# A helical minibinder against a LysR-type domain

A phenylalanine near the target's N terminus sat in the middle of the binding site, where both contacting helices of a 94-residue minibinder met it. The target was an HTH lysR-type domain-containing protein from Pseudomonadota. Every structure and binding effect here came from a prediction model, so each is an informed guess and none was measured.

Target sequence: MRRTFNELYAFTVVARHRSFTSAAAHLGMSQSALSQTVKNLEENLGVRLLTRSTRSVSPTEAGERLLSRLGPQFDEMEDALEALNSDR

Starting binder: DEEIKKYFQIFLRFNDLMKLIFKELLYIIKESKNKKALKEARAGFTKFRKKFESTYKELKKAKSSSEAKKLVMKYVKEVFEILREFLDAFEKNQ

In silico complex, binder last:
């Protein structure tokens, strides 16, 4: 998967899990690498996608918009791309 | 061929997701009021549309499932490169 596509996907996983720890485990990434990945995306876009406090992680209004529009499509596409790479 | 149709469907579904991604990124850029970034992003979207059109034509001519699969895999790779360039336009104009 490409860096930019992976950054958007990583964001959707963090937003759904509302936890960097849980999302990092799901993605097979370190928590620090995942946090930096989402931070890079936010910097590139010039917009905050997550609100982070000492107690919680949640999507911003912009983050919710991206999650609702892209989240389901990423799940379907991941299955399709895996099928594309198989020997079946 | 049923297997060619399956790869055609993967191609169309991937394109639908990428259109959504590009549209949402364009919305964010437009709201930022960064005209330089918007101009470059629109050029990237045009490149994406041209790649879709050329690949669509090739898929219609595909004679085997192997050929169709290769065309779709090439398209996916090329569109990911365009998406990368799309975000690089933000970085260059900050």
């Amino acid at each position: 998967m490409r860096r930019t596509f992976n950054e958007l996907y990583a964001f959707t996983v963090v937003a759904r899990h509302r936890s960097f720890t849980s999302a990092a485990a799901h993605l097979g990434m370190s928590q620090s690498a995942l946090s930096q990945t989402v931070k890079n995306l936010e910097e590139n876009l010039g917009v905050r996608l997550l609100t982070r406090s000492t107690r919680s992680v949640s999507p911003t209004e912009a983050g919710e918009r991206l999650l609702s529009r892209l989240g389901p499509q990423f799940d379907e596409m991941e299955d399709a791309l895996e099928a594309l790479n198989s020997d079946r | 061929d049923e297997e060619i149709k399956k790869y055609f469907q993967i191609f169309l579904r991937f394109n639908d997701l990428m259109k959504l991604i590009f549209k949402e990124l364009l919305y964010i850029i437009k709201e930022s009021k960064n005209k330089k970034a918007l101009k470059e992003a629109r050029a990237g979207f045009t490149k994406f549309r041209k790649k879709f059109e050329s690949t669509y034509k090739e898929l219609k001519k595909a004679k085997s499932s192997s050929e169709a699969k290769k065309l779709v895999m090439k398209y996916v790779k090329e569109v990911f490169e365009i998406l990368r360039e799309f975000l690089d336009a933000f970085e260059k104009n900050q």

That phenylalanine, target F5, shared a hydrophobic surface with L8, L70, F74 and M77, which binder helix 1 covered with F14, L17, M18 and I21. Binder R13 formed a salt bridge with target E76, and binder E24 with target R65 and R69. Helix 3 ran from target L84, past F5, to N44 and L45.

## Helix 3 and the target's N terminus

Trial 1, M18Q+F90M+E91K, left predicted affinity about the same. Binder Q18 only grazed target F5, M90 kept target L45 but lost N44, and K91 touched N44 without the glutamate's hydrogen bond. These contacts seemed to tolerate change, and the starting binder remained the best design so far.

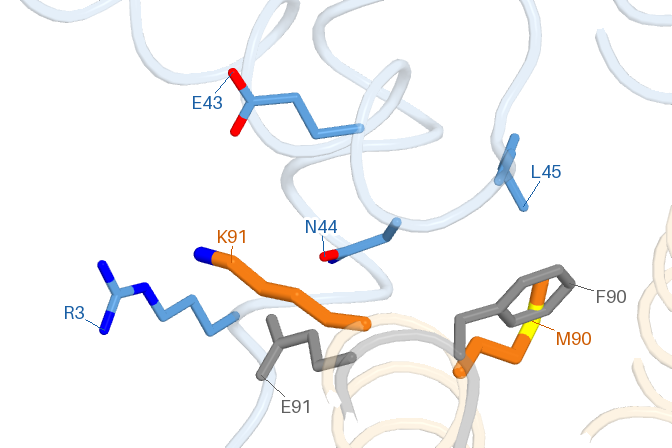
F90M and E91K near target E43, N44 and L45, with old side chains in gray, new ones in orange and target residues in blue. Throughout, dashed lines are the polar contacts of just the one model drawn; a bond that most other predictions lack is treated as absent in the text.

In trial 2, R84N raised predicted affinity sharply. The binder's arginine, on helix 3, had made no steady contact. The asparagine hydrogen-bonded to the backbone of target M1 and T4 and to the T4 side chain, and lay against R3. A short amide can both donate and accept hydrogen bonds, which probably suited the exposed backbone at the start of a target helix. Removing a positive charge near target R2 and R3 may also have helped. This became the best design so far.

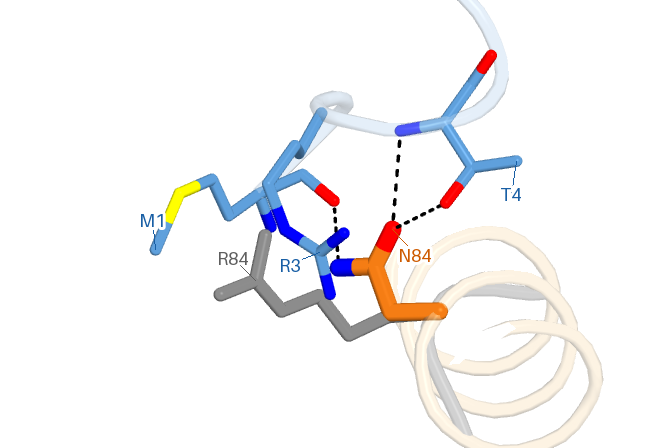
R84N beside target M1, R3 and T4.

## The flanks of helix 1 and the middle of helix 3

Trial 3 made the single swap Y27Q, and predicted affinity fell. Binder Y27 had rested against target R65, which the glutamine scarcely reached. An aromatic ring gives arginine a broad face to lie on, and losing it probably explained the cost. The tyrosine stayed.

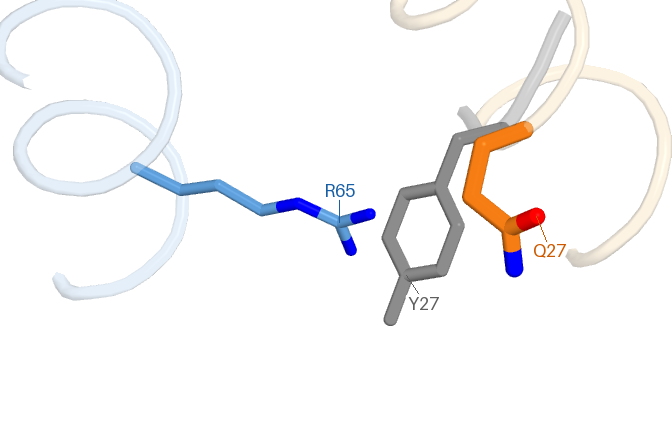
Y27Q next to target R65.

With E2K+R13I+F90M, trial 4 lowered predicted affinity. Binder position 2 made no steady contact either way, and M90 touched target L45 as the phenylalanine had. I13 reached target E76 but could not form a salt bridge. That loss was the likeliest cause, though it was not isolated, and the swaps were dropped.

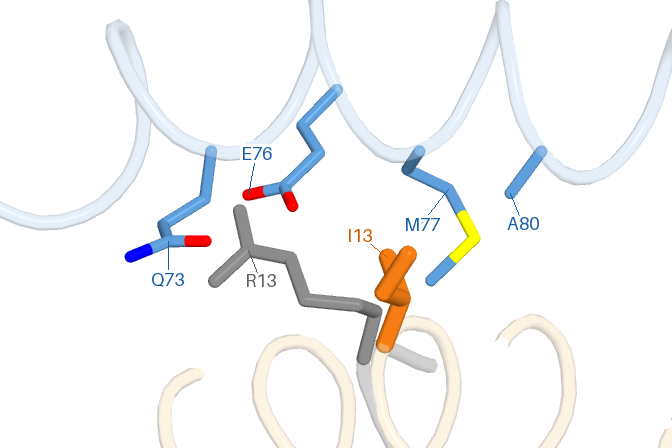
R13I among target Q73, E76, M77 and A80.

Trial 5 combined Y27K+F80L+N84E, and predicted affinity decreased steeply. Binder K27 replaced the ring with a positive charge close to target R65 and R69, where repulsion would be expected. L80 still met target R2 and F5. E84 kept hydrogen bonds to target T4 and added a salt bridge to R3, but lost the bond to the M1 backbone. The new bridge did not rescue the combination, which was discarded.

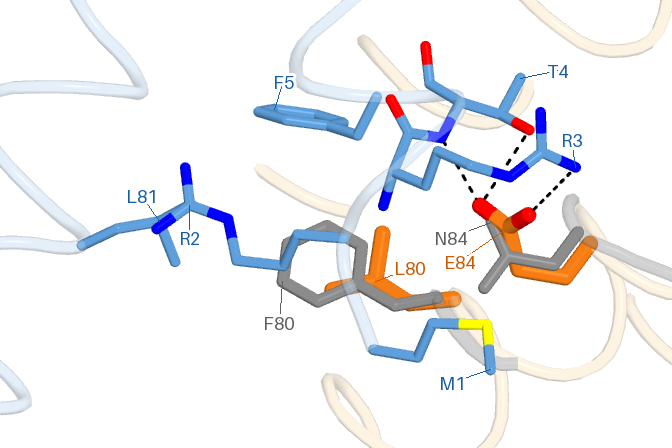
N84E and F80L facing target M1 through F5 and L81.

In trial 6, S32K made no clear difference to predicted affinity. The binder's serine, on helix 1, had no steady partner, whereas the lysine hydrogen-bonded to the backbone of target G46. A flexible side chain at an exposed edge often gains little from such a bond, and the swap was not kept.

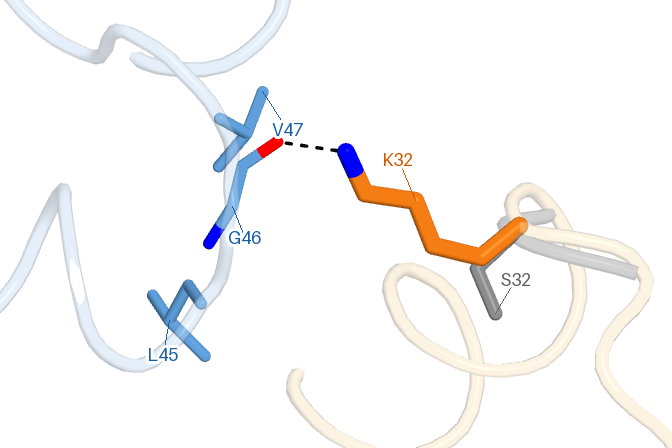
S32K near target L45, G46 and V47.

After L25F, in trial 7, predicted affinity held roughly steady. Binder L25 had touched target L45, and the larger ring reached T4 and L8 as well. There was evidently room for it, but wider contact alone brought no clear gain, so the leucine remained.

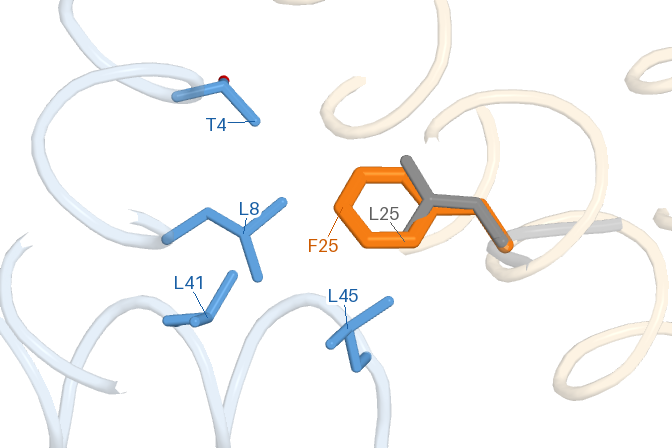
L25F among target T4, L8, L41 and L45.

## The hydrophobic center and its borders

Trial 8, F14I+L17M+N84H, brought a large fall in predicted affinity. Binder I14 kept target M77 and added A80, but M17 lost the leucine's contacts with target F5, Q73 and F74, touching only E76 and M77. H84 lost the asparagine's hydrogen bonds. Binder M18 and I21 also came away from target F5, and the R13 salt bridge opened. Damage to either the center or the N-terminal anchor could have been responsible, and nothing was retained.

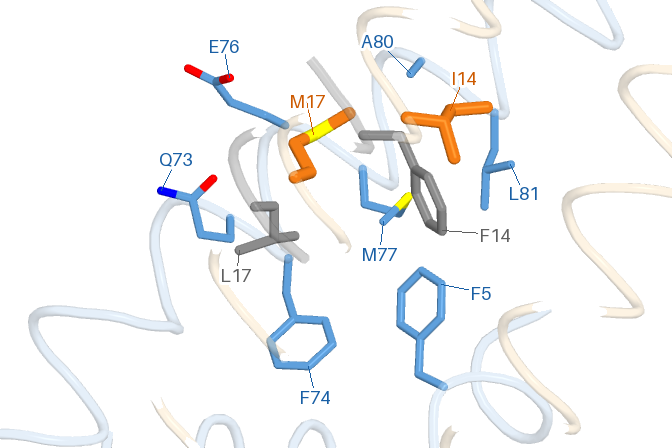
L17M and F14I against target F5, F74, M77 and A80.

For E31D+F80L+L87S, in trial 9, predicted affinity was essentially unchanged. Binder position 31 stayed out of contact, and L80 again met target R2 and F5. S87 gave up target L45 but hydrogen-bonded to N44, perhaps a fair trade. The result suggested that F80L had not been the main problem in trial 5. The best design so far stood.

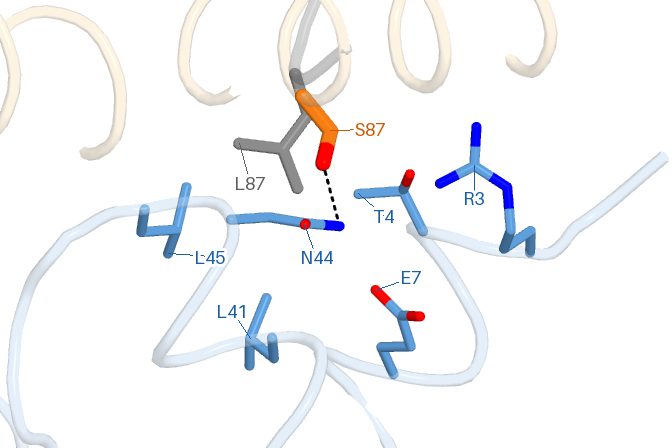
L87S near target T4, N44 and L45.

Predicted affinity decreased in trial 10, with R13V+Y27Q+V76K. Binder V13 exchanged the salt bridge for simple contact with target E76, M77 and A80, Q27 again barely reached target R65, and K76 lost the valine's contact with target L81. Since Y27Q had been costly by itself, the share of the other swaps was unclear. All were set aside.

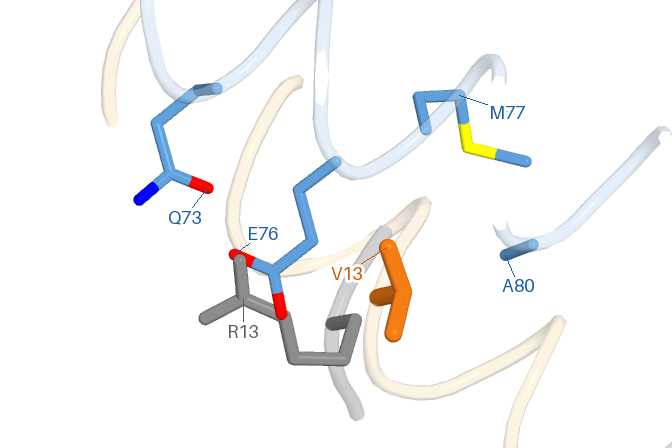
R13V beside target E76, M77 and A80.

Trial 11 introduced L25K+E81Y+F90W, and predicted affinity fell heavily. The model could not place this binder with confidence, so there were no new contacts to interpret. Binder L25 and F90 had both rested on target L45, while E81 had no steady partner. A charge and a bulkier ring around that leucine might have disrupted the fit. The variant was dropped.

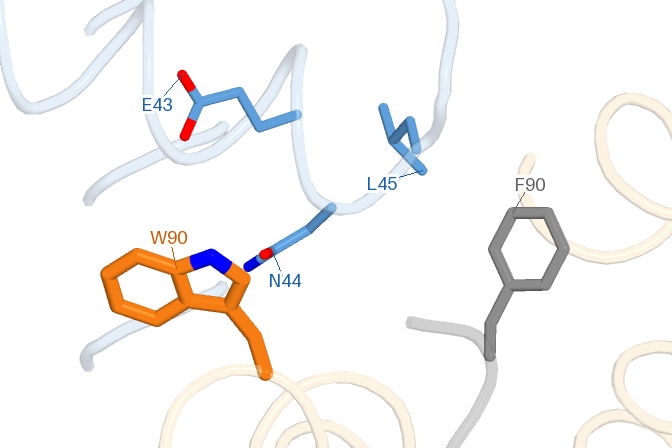
F90W near target E43, N44 and L45, with the variant laid onto the earlier design's pose.

In trial 12, Y7A+Y27H+F80Y reduced predicted affinity substantially. Binder A7 hardly touched target L84, and H27 hardly touched target R65, so both tyrosine contacts had faded. Y80 kept target F5 but moved from R2 to M1, and binder N84 lost its bond to the M1 backbone. Any of these losses could have contributed, and no swap was carried forward.

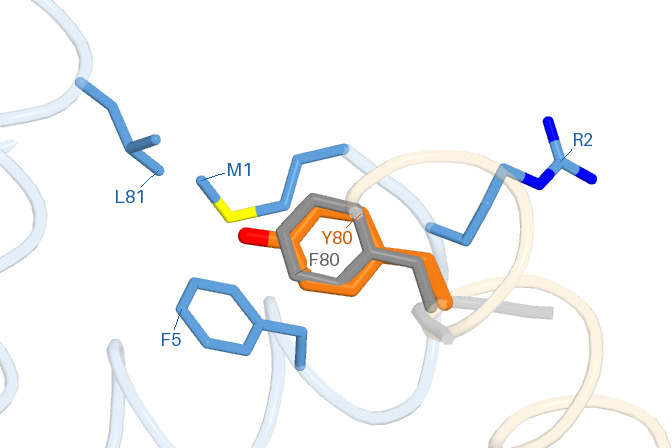
F80Y near target M1, R2, F5 and L81.

## Helix 1, from its outer face to its contacts

Trial 13 tested E2K alone, and predicted affinity barely moved. Neither side chain at the start of the binder made steady contact with the target. The swap was not kept, but it strengthened the suspicion that R13I had caused the fall in trial 4.

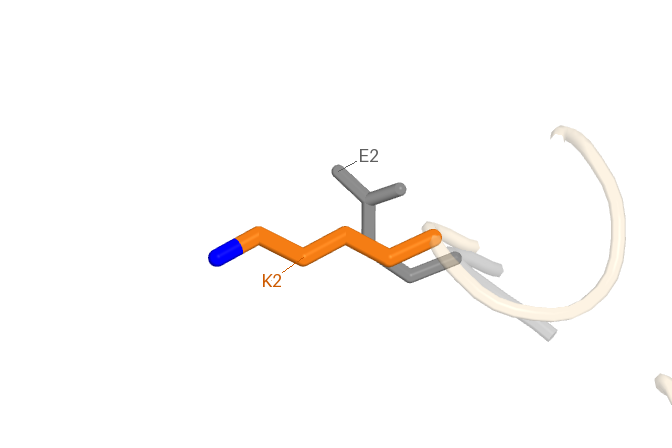
E2K on the binder, with no target residue close enough to be drawn.

Trial 14, L17E+E24N+E91D, sent predicted affinity far down. No reliable binding arrangement emerged, so the explanation rested on the old contacts. Binder E17 put a charge where leucine had lain on target F5, F74 and M77, and N24 removed the charge that had paired with target R65 and R69. D91 shortened a side chain beside target N44. The first two seemed the likelier causes, and all three were discarded.

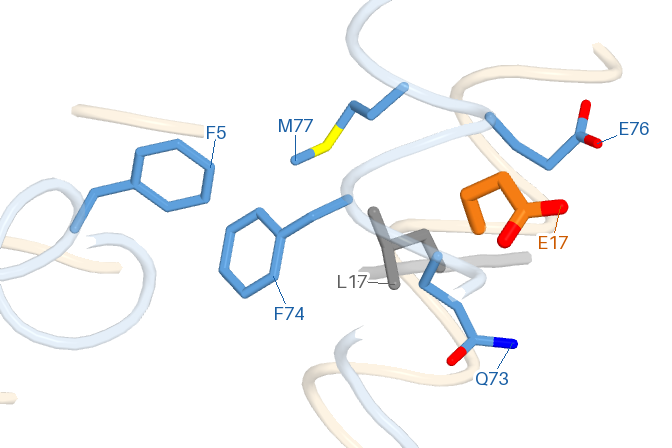
L17E facing target F5, Q73, F74 and M77.

With L20T+L25F+E91G, in trial 15, predicted affinity increased. Binder L20 had only brushed target R69, L70 and Q73, whereas the smaller T20 settled against L70. F25 again spanned target T4, L8 and L45, G91 nearly left target N44, and binder I28 gained target V47. L25F alone had changed little, so the gain presumably involved the other swaps or their combination. This became the best design so far.

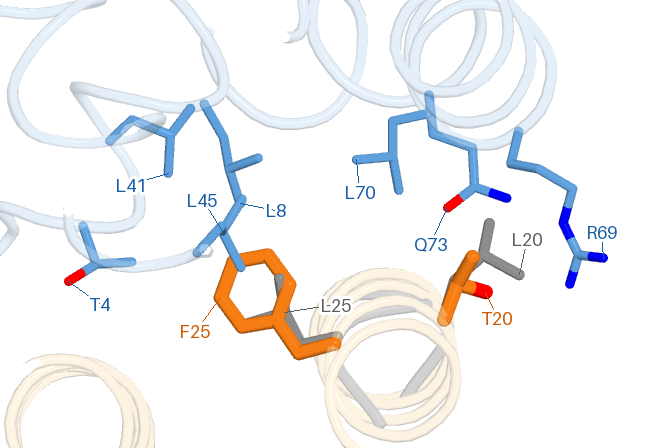
L25F and L20T near target T4, L8, L45 and L70.

Trial 16 made one swap, N15G, and predicted affinity dropped sharply. Neither binder residue made steady contact with the target, so direct contacts did not explain it. Glycine tends to destabilize the middle of a helix, and may have loosened the stretch carrying binder F14, L17 and I21. Consistent with that, I21 lost target F5. The asparagine stayed.

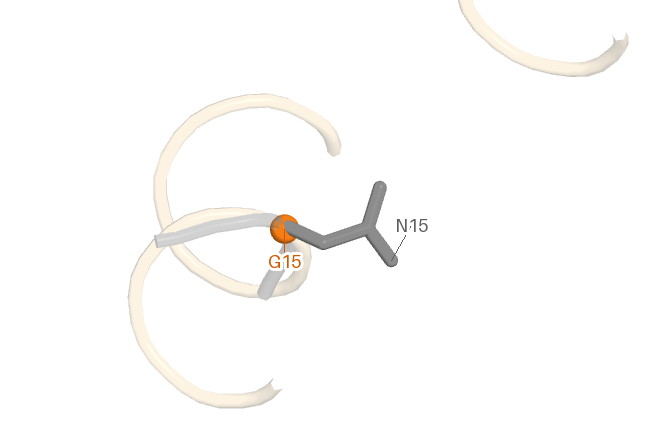
N15G on binder helix 1, with no target residue near enough to be drawn.

## The polar contacts and their neighbors

In trial 17, R13W+E24D+N84T caused a large decrease in predicted affinity. The model found no trustworthy placement. Binder W13 could not form the salt bridge to target E76, D24 had less reach toward target R65 and R69, and T84 lacked the amide that had bonded to target M1 and T4. Their separate costs were unknown, and the variant was set aside.

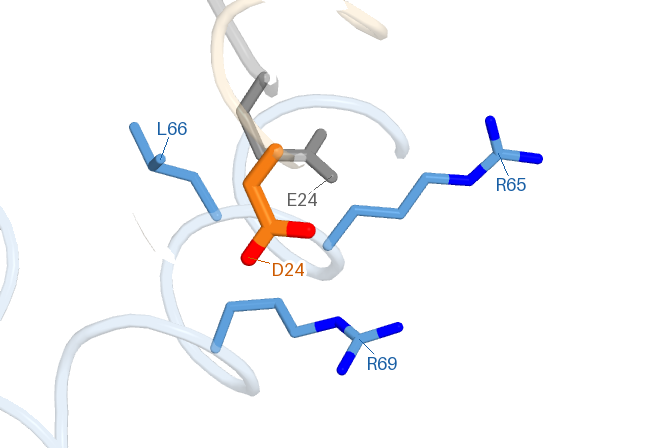
E24D beside target R65, L66 and R69.

Predicted affinity fell steeply with F80L+N84H+Q94K, in trial 18. Binder L80 retained target R2 and F5, and K94 moved the terminal hydrogen bond from the backbone of target N44 to that of E43. H84 only skimmed target M1, R3 and T4, and binder D88 lost its salt bridge to R3. As F80L had been tolerated in trial 9, the histidine was the leading suspect. None was kept.

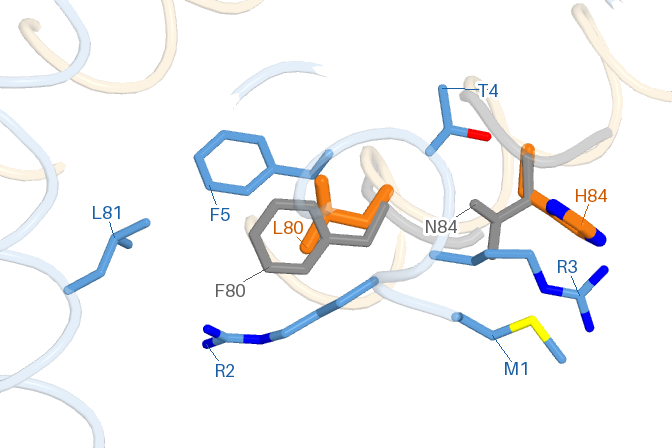
F80L and N84H near target M1 through F5 and L81.

Trial 19, R13F+M73H+L87F, lowered predicted affinity by a wide margin. Binder F13 spread across target Q73, E76, M77 and A80 without a salt bridge. H73 kept target L84 and added a hydrogen bond to N85, while F87 added target L41. Meanwhile binder M18 lost target F5, and binder V76 lost target L81. The bulkier side chains may have shifted the helices, and the swaps were dropped.

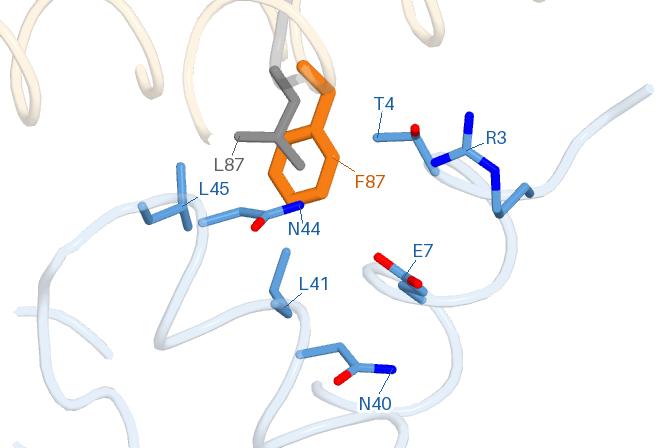
L87F among target T4, L41, N44 and L45.

## The whole interface

The best design overall came from trial 15 and carried L20T+L25F+R84N+E91G. Its predicted affinity was far above that of the starting binder, and its interface was modelled with confidence.

Final binder: DEEIKKYFQIFLRFNDLMKTIFKEFLYIIKESKNKKALKEARAGFTKFRKKFESTYKELKKAKSSSEAKKLVMKYVKEVFEILNEFLDAFGKNQ

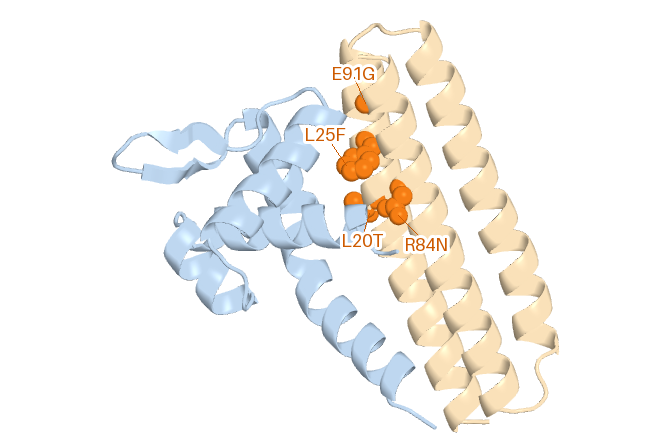
The final complex, with the target in pale blue, the binder in pale orange and side chains that differ from the start as orange spheres.

The predictions favored a hydrophobic center, with binder F14, L17, I21 and F80 covering target F5 and its surroundings, and nonpolar side chains at binder positions 25 and 28 over target L45. The clearest gain came from asparagine at binder position 84, bonded to the target's N terminus. Every variant with another residue there had much lower predicted affinity, although each replacement of the asparagine came with other swaps.

Along helix 1, the predictions favored tyrosine at position 27 against target R65 and, less directly, glutamate at 24 for target R65 and R69 and arginine at 13 for target E76. Threonine at 20, phenylalanine at 25 and glycine at 91 were favored as a set. Binder positions 2, 31 and 32 appeared tolerant. The changes to avoid, on these predictions, were charges on the hydrophobic surface, positive charge beside the target's arginines, and glycine in the middle of helix 1, even at a position that made no steady contact with the target.